Researcher: The target is the enamine deaminase RidA from Pseudomonadota, with this sequence: MNTPVQISKPVNTPFYIAGDYGFISGITGRRGETLVPGGFEAEFTCVLERLKAMLEDNSLGLQNIAKINLFLSDMRNRARLNEMYLDFFGDHLPARTVVGVTEIARKGAVELEAVVHVRRSA

The starting minibinder is: SNYGYMSDERFEELLRRYKEDGDEEAAKRFLESLENASDELGEVVERGLELLERGDREIFEEFRRIVERLAEYYPEVARRLERFLEAMEEHLR

Predicted starting complex, target first:
């Protein structure tokens, strides 16, 4: 059977602002419906690109990030994650948690969520 | 409330570049931004990018019908897509 594109009610807000803080829902290494090919490194590159794009599209930068939570389906990737993370964040090092989990959507290798500090217009 | 994936100013700049300058990268950038508008819009993004790449009337009309259905749950996304579709149609003429 040929199934048309499904439009579902949203279950979360991608970027939720409460007071002086913004909460970014989990980002995985997908484009459209599928994970980018190439495993952990390709997926984490995509995650970081999506994070940067969301920040820029709202006139924010890496300096606005206060907390990063990272979820790995395989903790053997933690060392490589740290190398890529430091290359990306440079001198801005927010609070951070990295944990292993049983499964990430689409059998992904990595997921990121963030809390950002935003400024209200006066 | 401003729970946005893209500011209005950023959107208007991308639309202007596409509409006035034929800047297809601006249209692509807007379609890709929808990745961050909802986890549930992945297939819509894929279909929009296919339309931009292949540009035939049948794909255009199918995508227009998808955009019409977005309005129930994603009214602001639907409005922005409608404006891009109007500009795309002008390029097809």

Modeller: All structures and binding effects here are predicted by computation, not measured in a laboratory.

Researcher: In the binder's second helix, Arg29 forms a salt bridge with the target's Asp57. What does changing arginine 29 to lysine do?

Modeller: Predicted affinity stays about the same, so the starting design remains the running best. Lysine keeps the positive charge but makes no lasting target contact, suggesting the bridge contributes little.

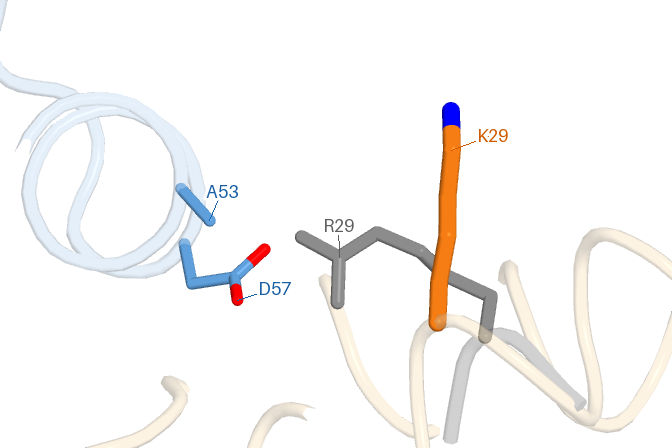
Arginine 29 to lysine near the target's Ala53 and Asp57, with the old side chain gray, the new one orange and target residues blue. These views use one predicted model apiece and draw its polar contacts as dashes; the text goes by what most predictions agree on, which may be fewer bonds.

Researcher: Met6, in the binder's opening loop, rests against the target's Asp57. What about methionine 6 to arginine?

Modeller: The calculation shows no real preference, and methionine stays. Arg6 lies against the target's Ile17 and Asn58, and its backbone hydrogen-bonds to Asp57 and Asn58. Nearby binder residues gain contacts too, but the Arg29 bridge disappears, so gains and losses may cancel.

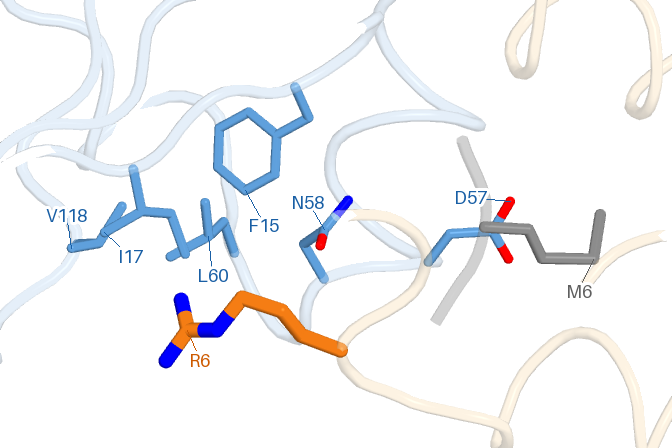
Methionine 6 to arginine near the target's Ile17, Asp57 and Asn58, with the old binder laid onto the new pose.

Researcher: The binder's Ser33, in the second helix, only grazes the target's Asp57. How does serine 33 to alanine fare?

Modeller: The modelled interaction gets stronger, and this variant becomes the running best. Alanine touches Asp57 just as lightly, so contacts don't explain the gain. It suits helices better than serine and may steady this one.

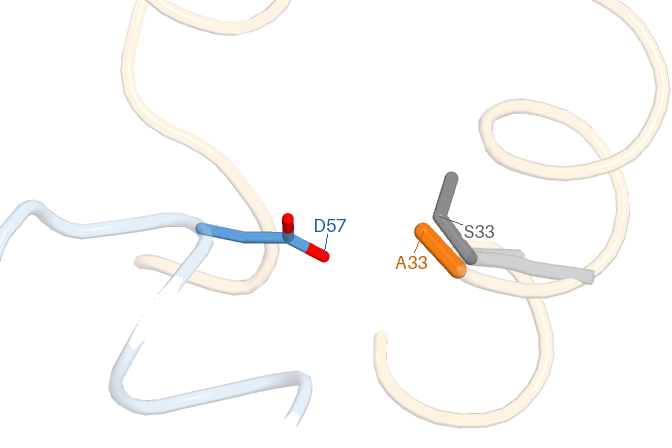
Serine 33 to alanine beside the target's Asp57.

Researcher: Tyr5, in the binder's opening loop, brushes the target's Phe15, Asp57 and Asn58. What happens with tyrosine 5 to arginine?

Modeller: It is strongly disfavored by the calculation, and tyrosine stays. The variant cannot be placed reliably on the target, so its contacts are unknown. The aromatic ring may help organize the loop in a way a flexible, charged side chain cannot.

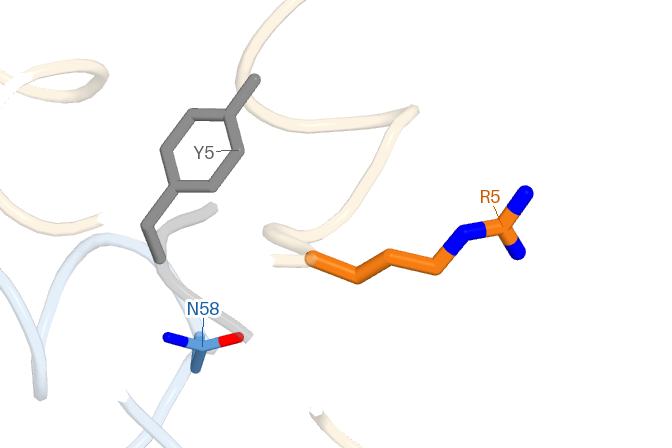
Tyrosine 5 to arginine near the target's Asn58, with the variant laid onto the earlier design's pose.

Researcher: In the binder's fourth helix, Tyr73 lies along the target's Ile7, Ser8, Lys9 and Pro10. And tyrosine 73 to asparagine?

Modeller: Predicted affinity falls, so the replacement is dropped. Asparagine still meets Lys9 and Pro10 but loses Ile7 and Ser8. A small polar side chain probably cannot cover this extended loop as a broad ring does.

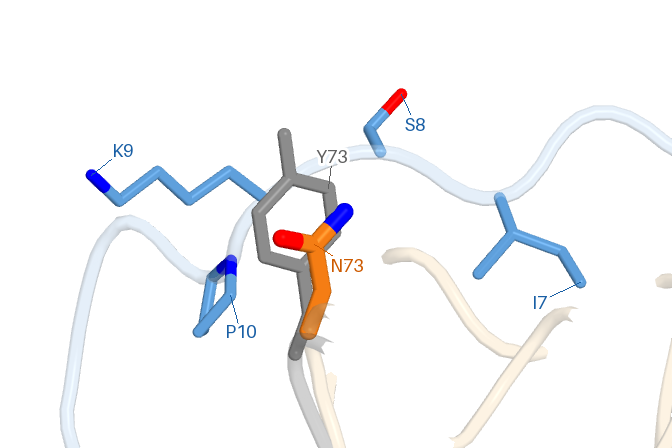
Tyrosine 73 to asparagine against the target's Ile7, Ser8, Lys9 and Pro10.

Researcher: Its neighbor Tyr74, in a binder loop, presses on the target's Ile7 and Pro10 and hydrogen-bonds to the Ser8 backbone. What of tyrosine 74 to asparagine?

Modeller: The modelled interaction gets much weaker, and tyrosine is retained. Asn74 hardly reaches Pro10. The binder's Tyr73 also loses Pro10, and its Glu46 stops resting on the target's Glu33. The ring seems to cover a nonpolar patch while holding its neighbor in place.

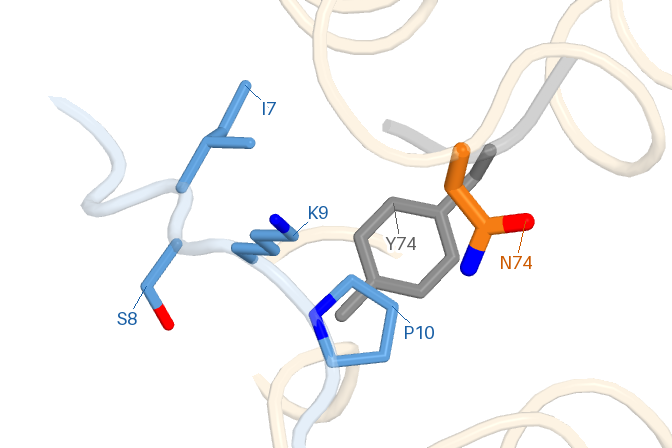
Tyrosine 74 to asparagine by the target's Ile7, Ser8, Lys9 and Pro10.

Researcher: Near the start of the binder chain, Asn2 skims the target's Thr13 and Phe15. Does asparagine 2 to glycine matter?

Modeller: Hardly, according to the calculation, and the running best stands. Glycine only brushes the target's Asn58. With such faint contact either way, there was probably little to lose.

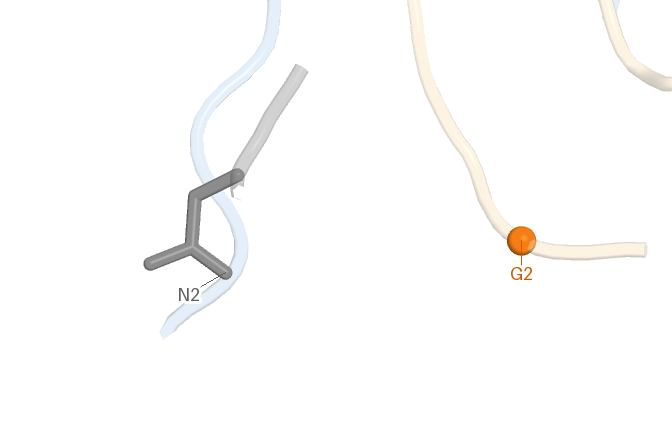
Asparagine 2 to glycine, with the old binder laid onto the new pose and no target residue close enough to draw.

Researcher: Back to the binder's Arg29 and its bridge to the target's Asp57. What does arginine 29 to glutamate give?

Modeller: A steep fall in predicted affinity, so arginine remains. Glutamate holds no steady target contact. Since lysine lost the bridge without penalty, the likely trouble is repulsion between the new negative charge and Asp57.

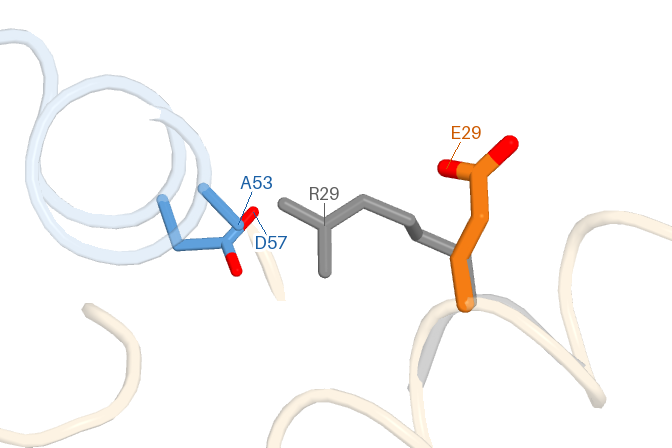
Arginine 29 to glutamate near the target's Ala53 and Asp57.

Researcher: In the binder's fourth helix, Arg69 hydrogen-bonds to the backbone of the target's Val5 and leans on Ile7. How about arginine 69 to glutamate?

Modeller: That is expected to hurt and is not kept. Glutamate only grazes Val5 and Ile7. It is shorter and cannot donate a hydrogen bond to a backbone carbonyl, which plausibly accounts for the loss.

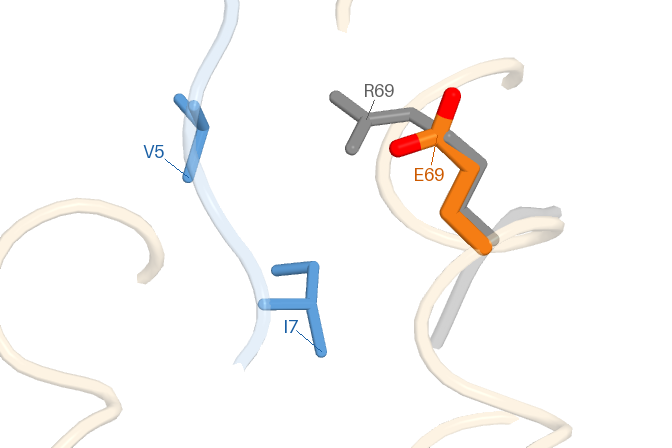
Arginine 69 to glutamate beside the target's Val5 and Ile7.

Researcher: Glu24, in the binder's second helix, has no persistent contact with the target. What follows from glutamate 24 to valine?

Modeller: Predicted affinity rises, making this the running best. Valine doesn't engage the target either, but the binder's Tyr3 now settles on the target's Pro10, Thr13 and Pro14, while the binder's Gly4 and Glu35 give up some contacts. Any benefit seems indirect, perhaps through a shift in how the binder sits.

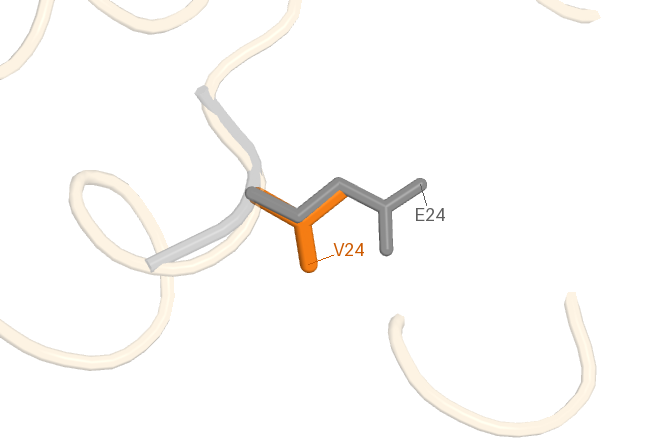
Glutamate 24 to valine, with the old binder laid onto the new pose and no target residue close enough to draw.

Researcher: The binder's Glu43, in the third helix, sits against the target's Val5. What is predicted for glutamate 43 to arginine?

Modeller: A much weaker modelled interaction, so the running best is unchanged. Arg43 keeps Val5 and meets the target's Glu33 through packing and a backbone hydrogen bond, but forms no salt bridge. The binder's Glu35 and Asn36 gain contacts, while its Tyr3 leaves Pro10 and Pro14 and its Tyr5 loses a backbone bond to Asn58. Accommodating arginine may unseat the opening loop.

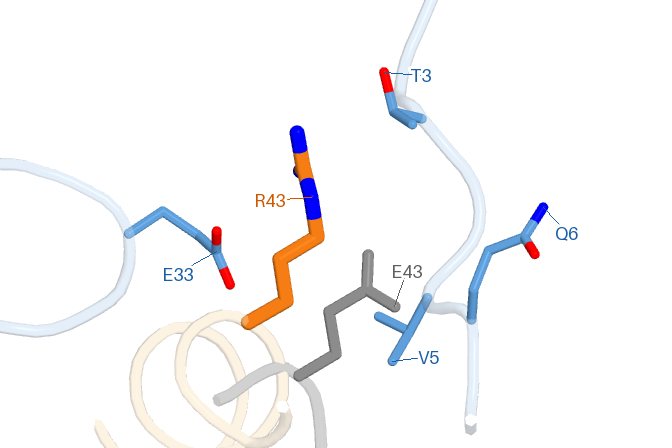
Glutamate 43 to arginine near the target's Thr3, Val5, Gln6 and Glu33.

Researcher: The binder's Ala33 lightly touches the target's Asp57. With Val24 now present, what does alanine 33 to serine do?

Modeller: It is disfavored by the calculation, and alanine stays. Serine's contact is equally faint. The binder's Asp39 gains contacts with the target's Arg30 and Arg106, while Tyr3 loses Pro10. Alanine is preferred in both settings, consistent with an effect on the helix.

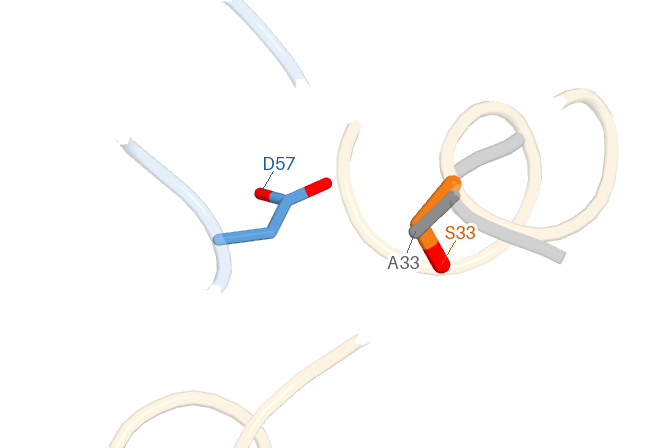
Alanine 33 to serine beside the target's Asp57.

Researcher: In the binder's third helix, Gly42 makes no steady target contact, and Glu43 rests on the target's Val5. What about glycine 42 to alanine together with glutamate 43 to arginine?

Modeller: The pair is favored by the calculation, and both enter the running best. Ala42 nestles against the target's Gly32 and Glu33, and Arg43 keeps Val5 while forming a salt bridge with Glu33. The binder's Asp39 moves its bridge from the target's Arg30 to Arg106. Arginine alone was strongly disfavored, so alanine makes the difference in its presence, perhaps by firming the helix and aligning the charges. Alanine's effect alone is unknown.

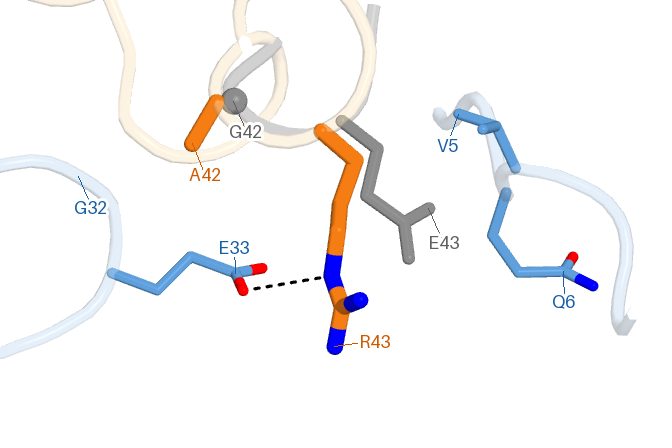
Glycine 42 to alanine and glutamate 43 to arginine near the target's Val5, Gln6, Gly32 and Glu33.

Researcher: His91, in the binder's fifth helix, has no regular contact with the target. And histidine 91 to arginine?

Modeller: Predicted affinity is essentially unchanged, and histidine stays. Arginine finds no target partner either, as fits a position away from the interface.

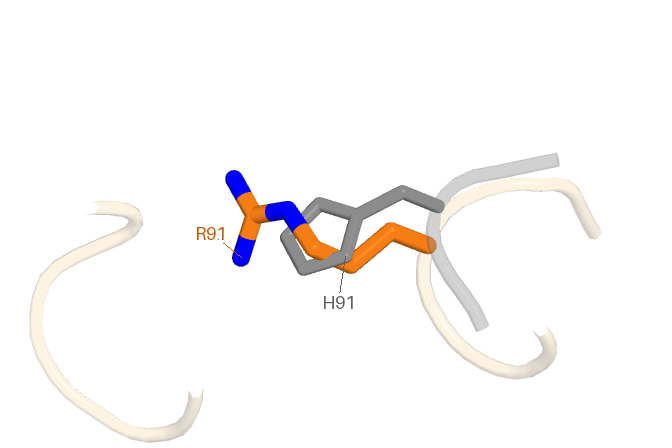
Histidine 91 to arginine, with no target residue close enough to draw.

Researcher: The binder's Ala37, in the second helix, touches the target's Pro14. Its Asp39, in the third, rests on Arg30 and bridges to Arg106. How do alanine 37 to leucine and aspartate 39 to glutamate fare together?

Modeller: They are expected to hurt greatly, and neither is kept. Both new residues retain the old partners, and some contacts appear elsewhere, but the binder's Tyr3 loses Pro10 and Pro14 and its Glu35 stops packing against Gly32. The larger side chains may push the binder out of position, though neither can be blamed individually.

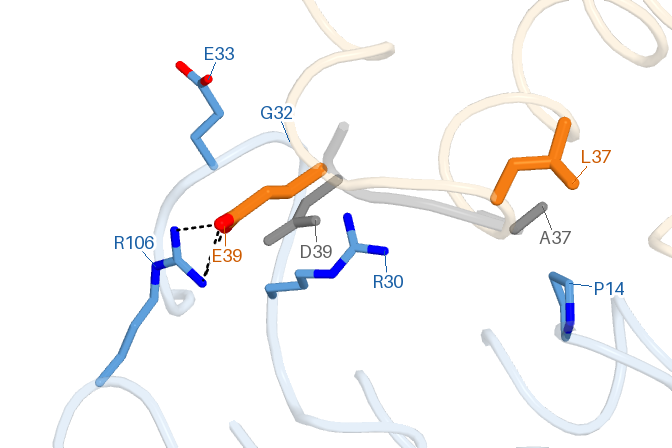
Alanine 37 to leucine and aspartate 39 to glutamate near the target's Pro14, Arg30 and Arg106.

Researcher: The binder's Arg29 still pairs with the target's Asp57. What happens with arginine 29 to methionine?

Modeller: The modelled interaction holds about level, and arginine stays. Methionine is uncharged and makes no stable target contact. That supports the reading that this position needs no positive charge but tolerates a negative one poorly.

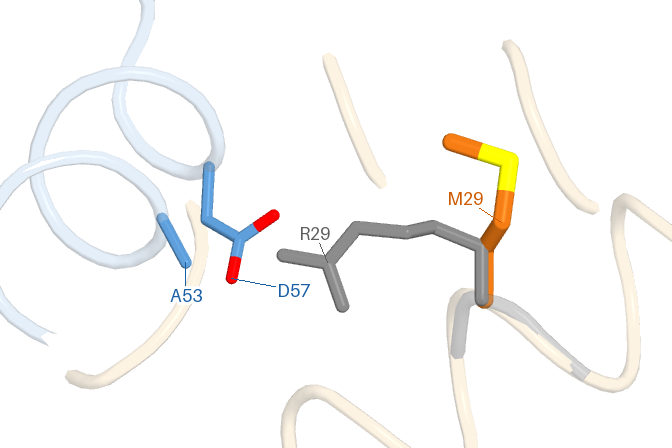
Arginine 29 to methionine near the target's Ala53 and Asp57.

Researcher: And arginine 29 to lysine, at that same bridge to Asp57, now that the binder has changed elsewhere?

Modeller: Again predicted affinity barely moves, leaving the running best as it is. Lysine forms no lasting bridge, so that contact looks dispensable here too.

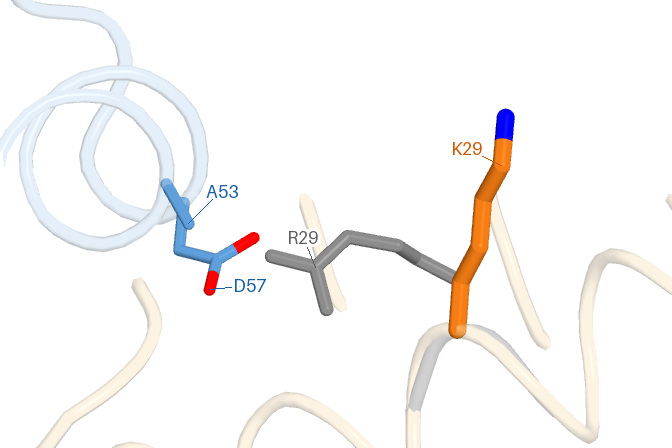
Arginine 29 to lysine in the updated binder, near the target's Ala53 and Asp57.

Researcher: The binder's loop residue Tyr74 currently covers the target's Ile7 and Pro10. What about tyrosine 74 to leucine?

Modeller: The modelled interaction weakens, so tyrosine remains. Leucine keeps Pro10 but misses Ile7, which the binder's Arg69 also loses, although Tyr5 gains the target's Pro14. Taken with the asparagine variant, this suggests that nonpolar character helps but the ring's reach matters too.

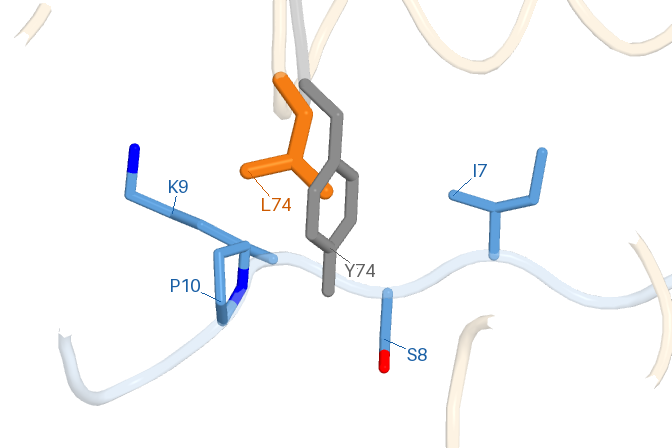
Tyrosine 74 to leucine by the target's Ile7, Ser8, Lys9 and Pro10.

Researcher: Which design comes out best overall?

Modeller: The one carrying glutamate 24 to valine, serine 33 to alanine, glycine 42 to alanine and glutamate 43 to arginine. Its predicted affinity is far above the starting design's, and its interface is modelled with confidence. Its sequence is: SNYGYMSDERFEELLRRYKEDGDVEAAKRFLEALENASDELARVVERGLELLERGDREIFEEFRRIVERLAEYYPEVARRLERFLEAMEEHLR

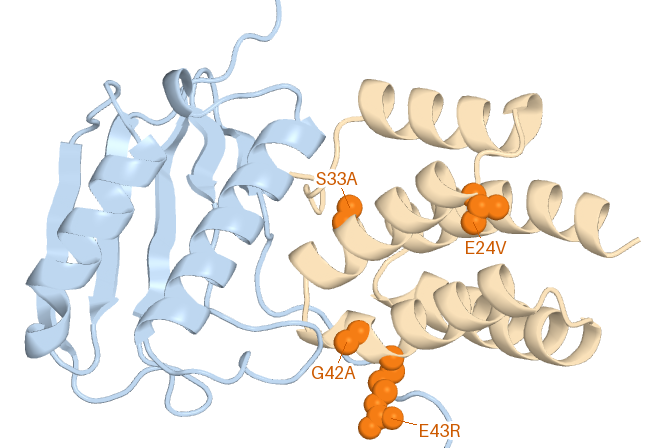
The final complex, with the target pale blue, the binder pale orange and side chains that differ from the start as orange spheres.

Researcher: So what does this target want from a binder?

Modeller: The predictions favor broad cover of the target's loop from Val5 to Pro14. That means aromatic rings at binder positions 73 and 74, and a long hydrogen-bond donor at 69. The binder's Ile66 and Leu70 add nonpolar contact, and Tyr3 lies across Pro10, Thr13 and Pro14, though these were never varied. Tyrosine is also much preferred to arginine at binder position 5, in the loop whose backbone bonds to the target's Phe15, Asp57 and Asn58.

Around the target's Arg30, Glu33, Arg50 and Arg106, the modelled contacts are largely polar, made by the binder's Glu35, Asn36, Asp39 and Arg43, with that arginine favored when Ala42 accompanies it. Binder Val24 and Ala33 appear to help indirectly, while positions 2, 6 and 91 tolerate the replacements tried.

The calculations argue against negative charge at binder positions 29 and 69, smaller side chains at 73 and 74, arginine at 43 beside glycine at 42, and enlarging 37 and 39 together.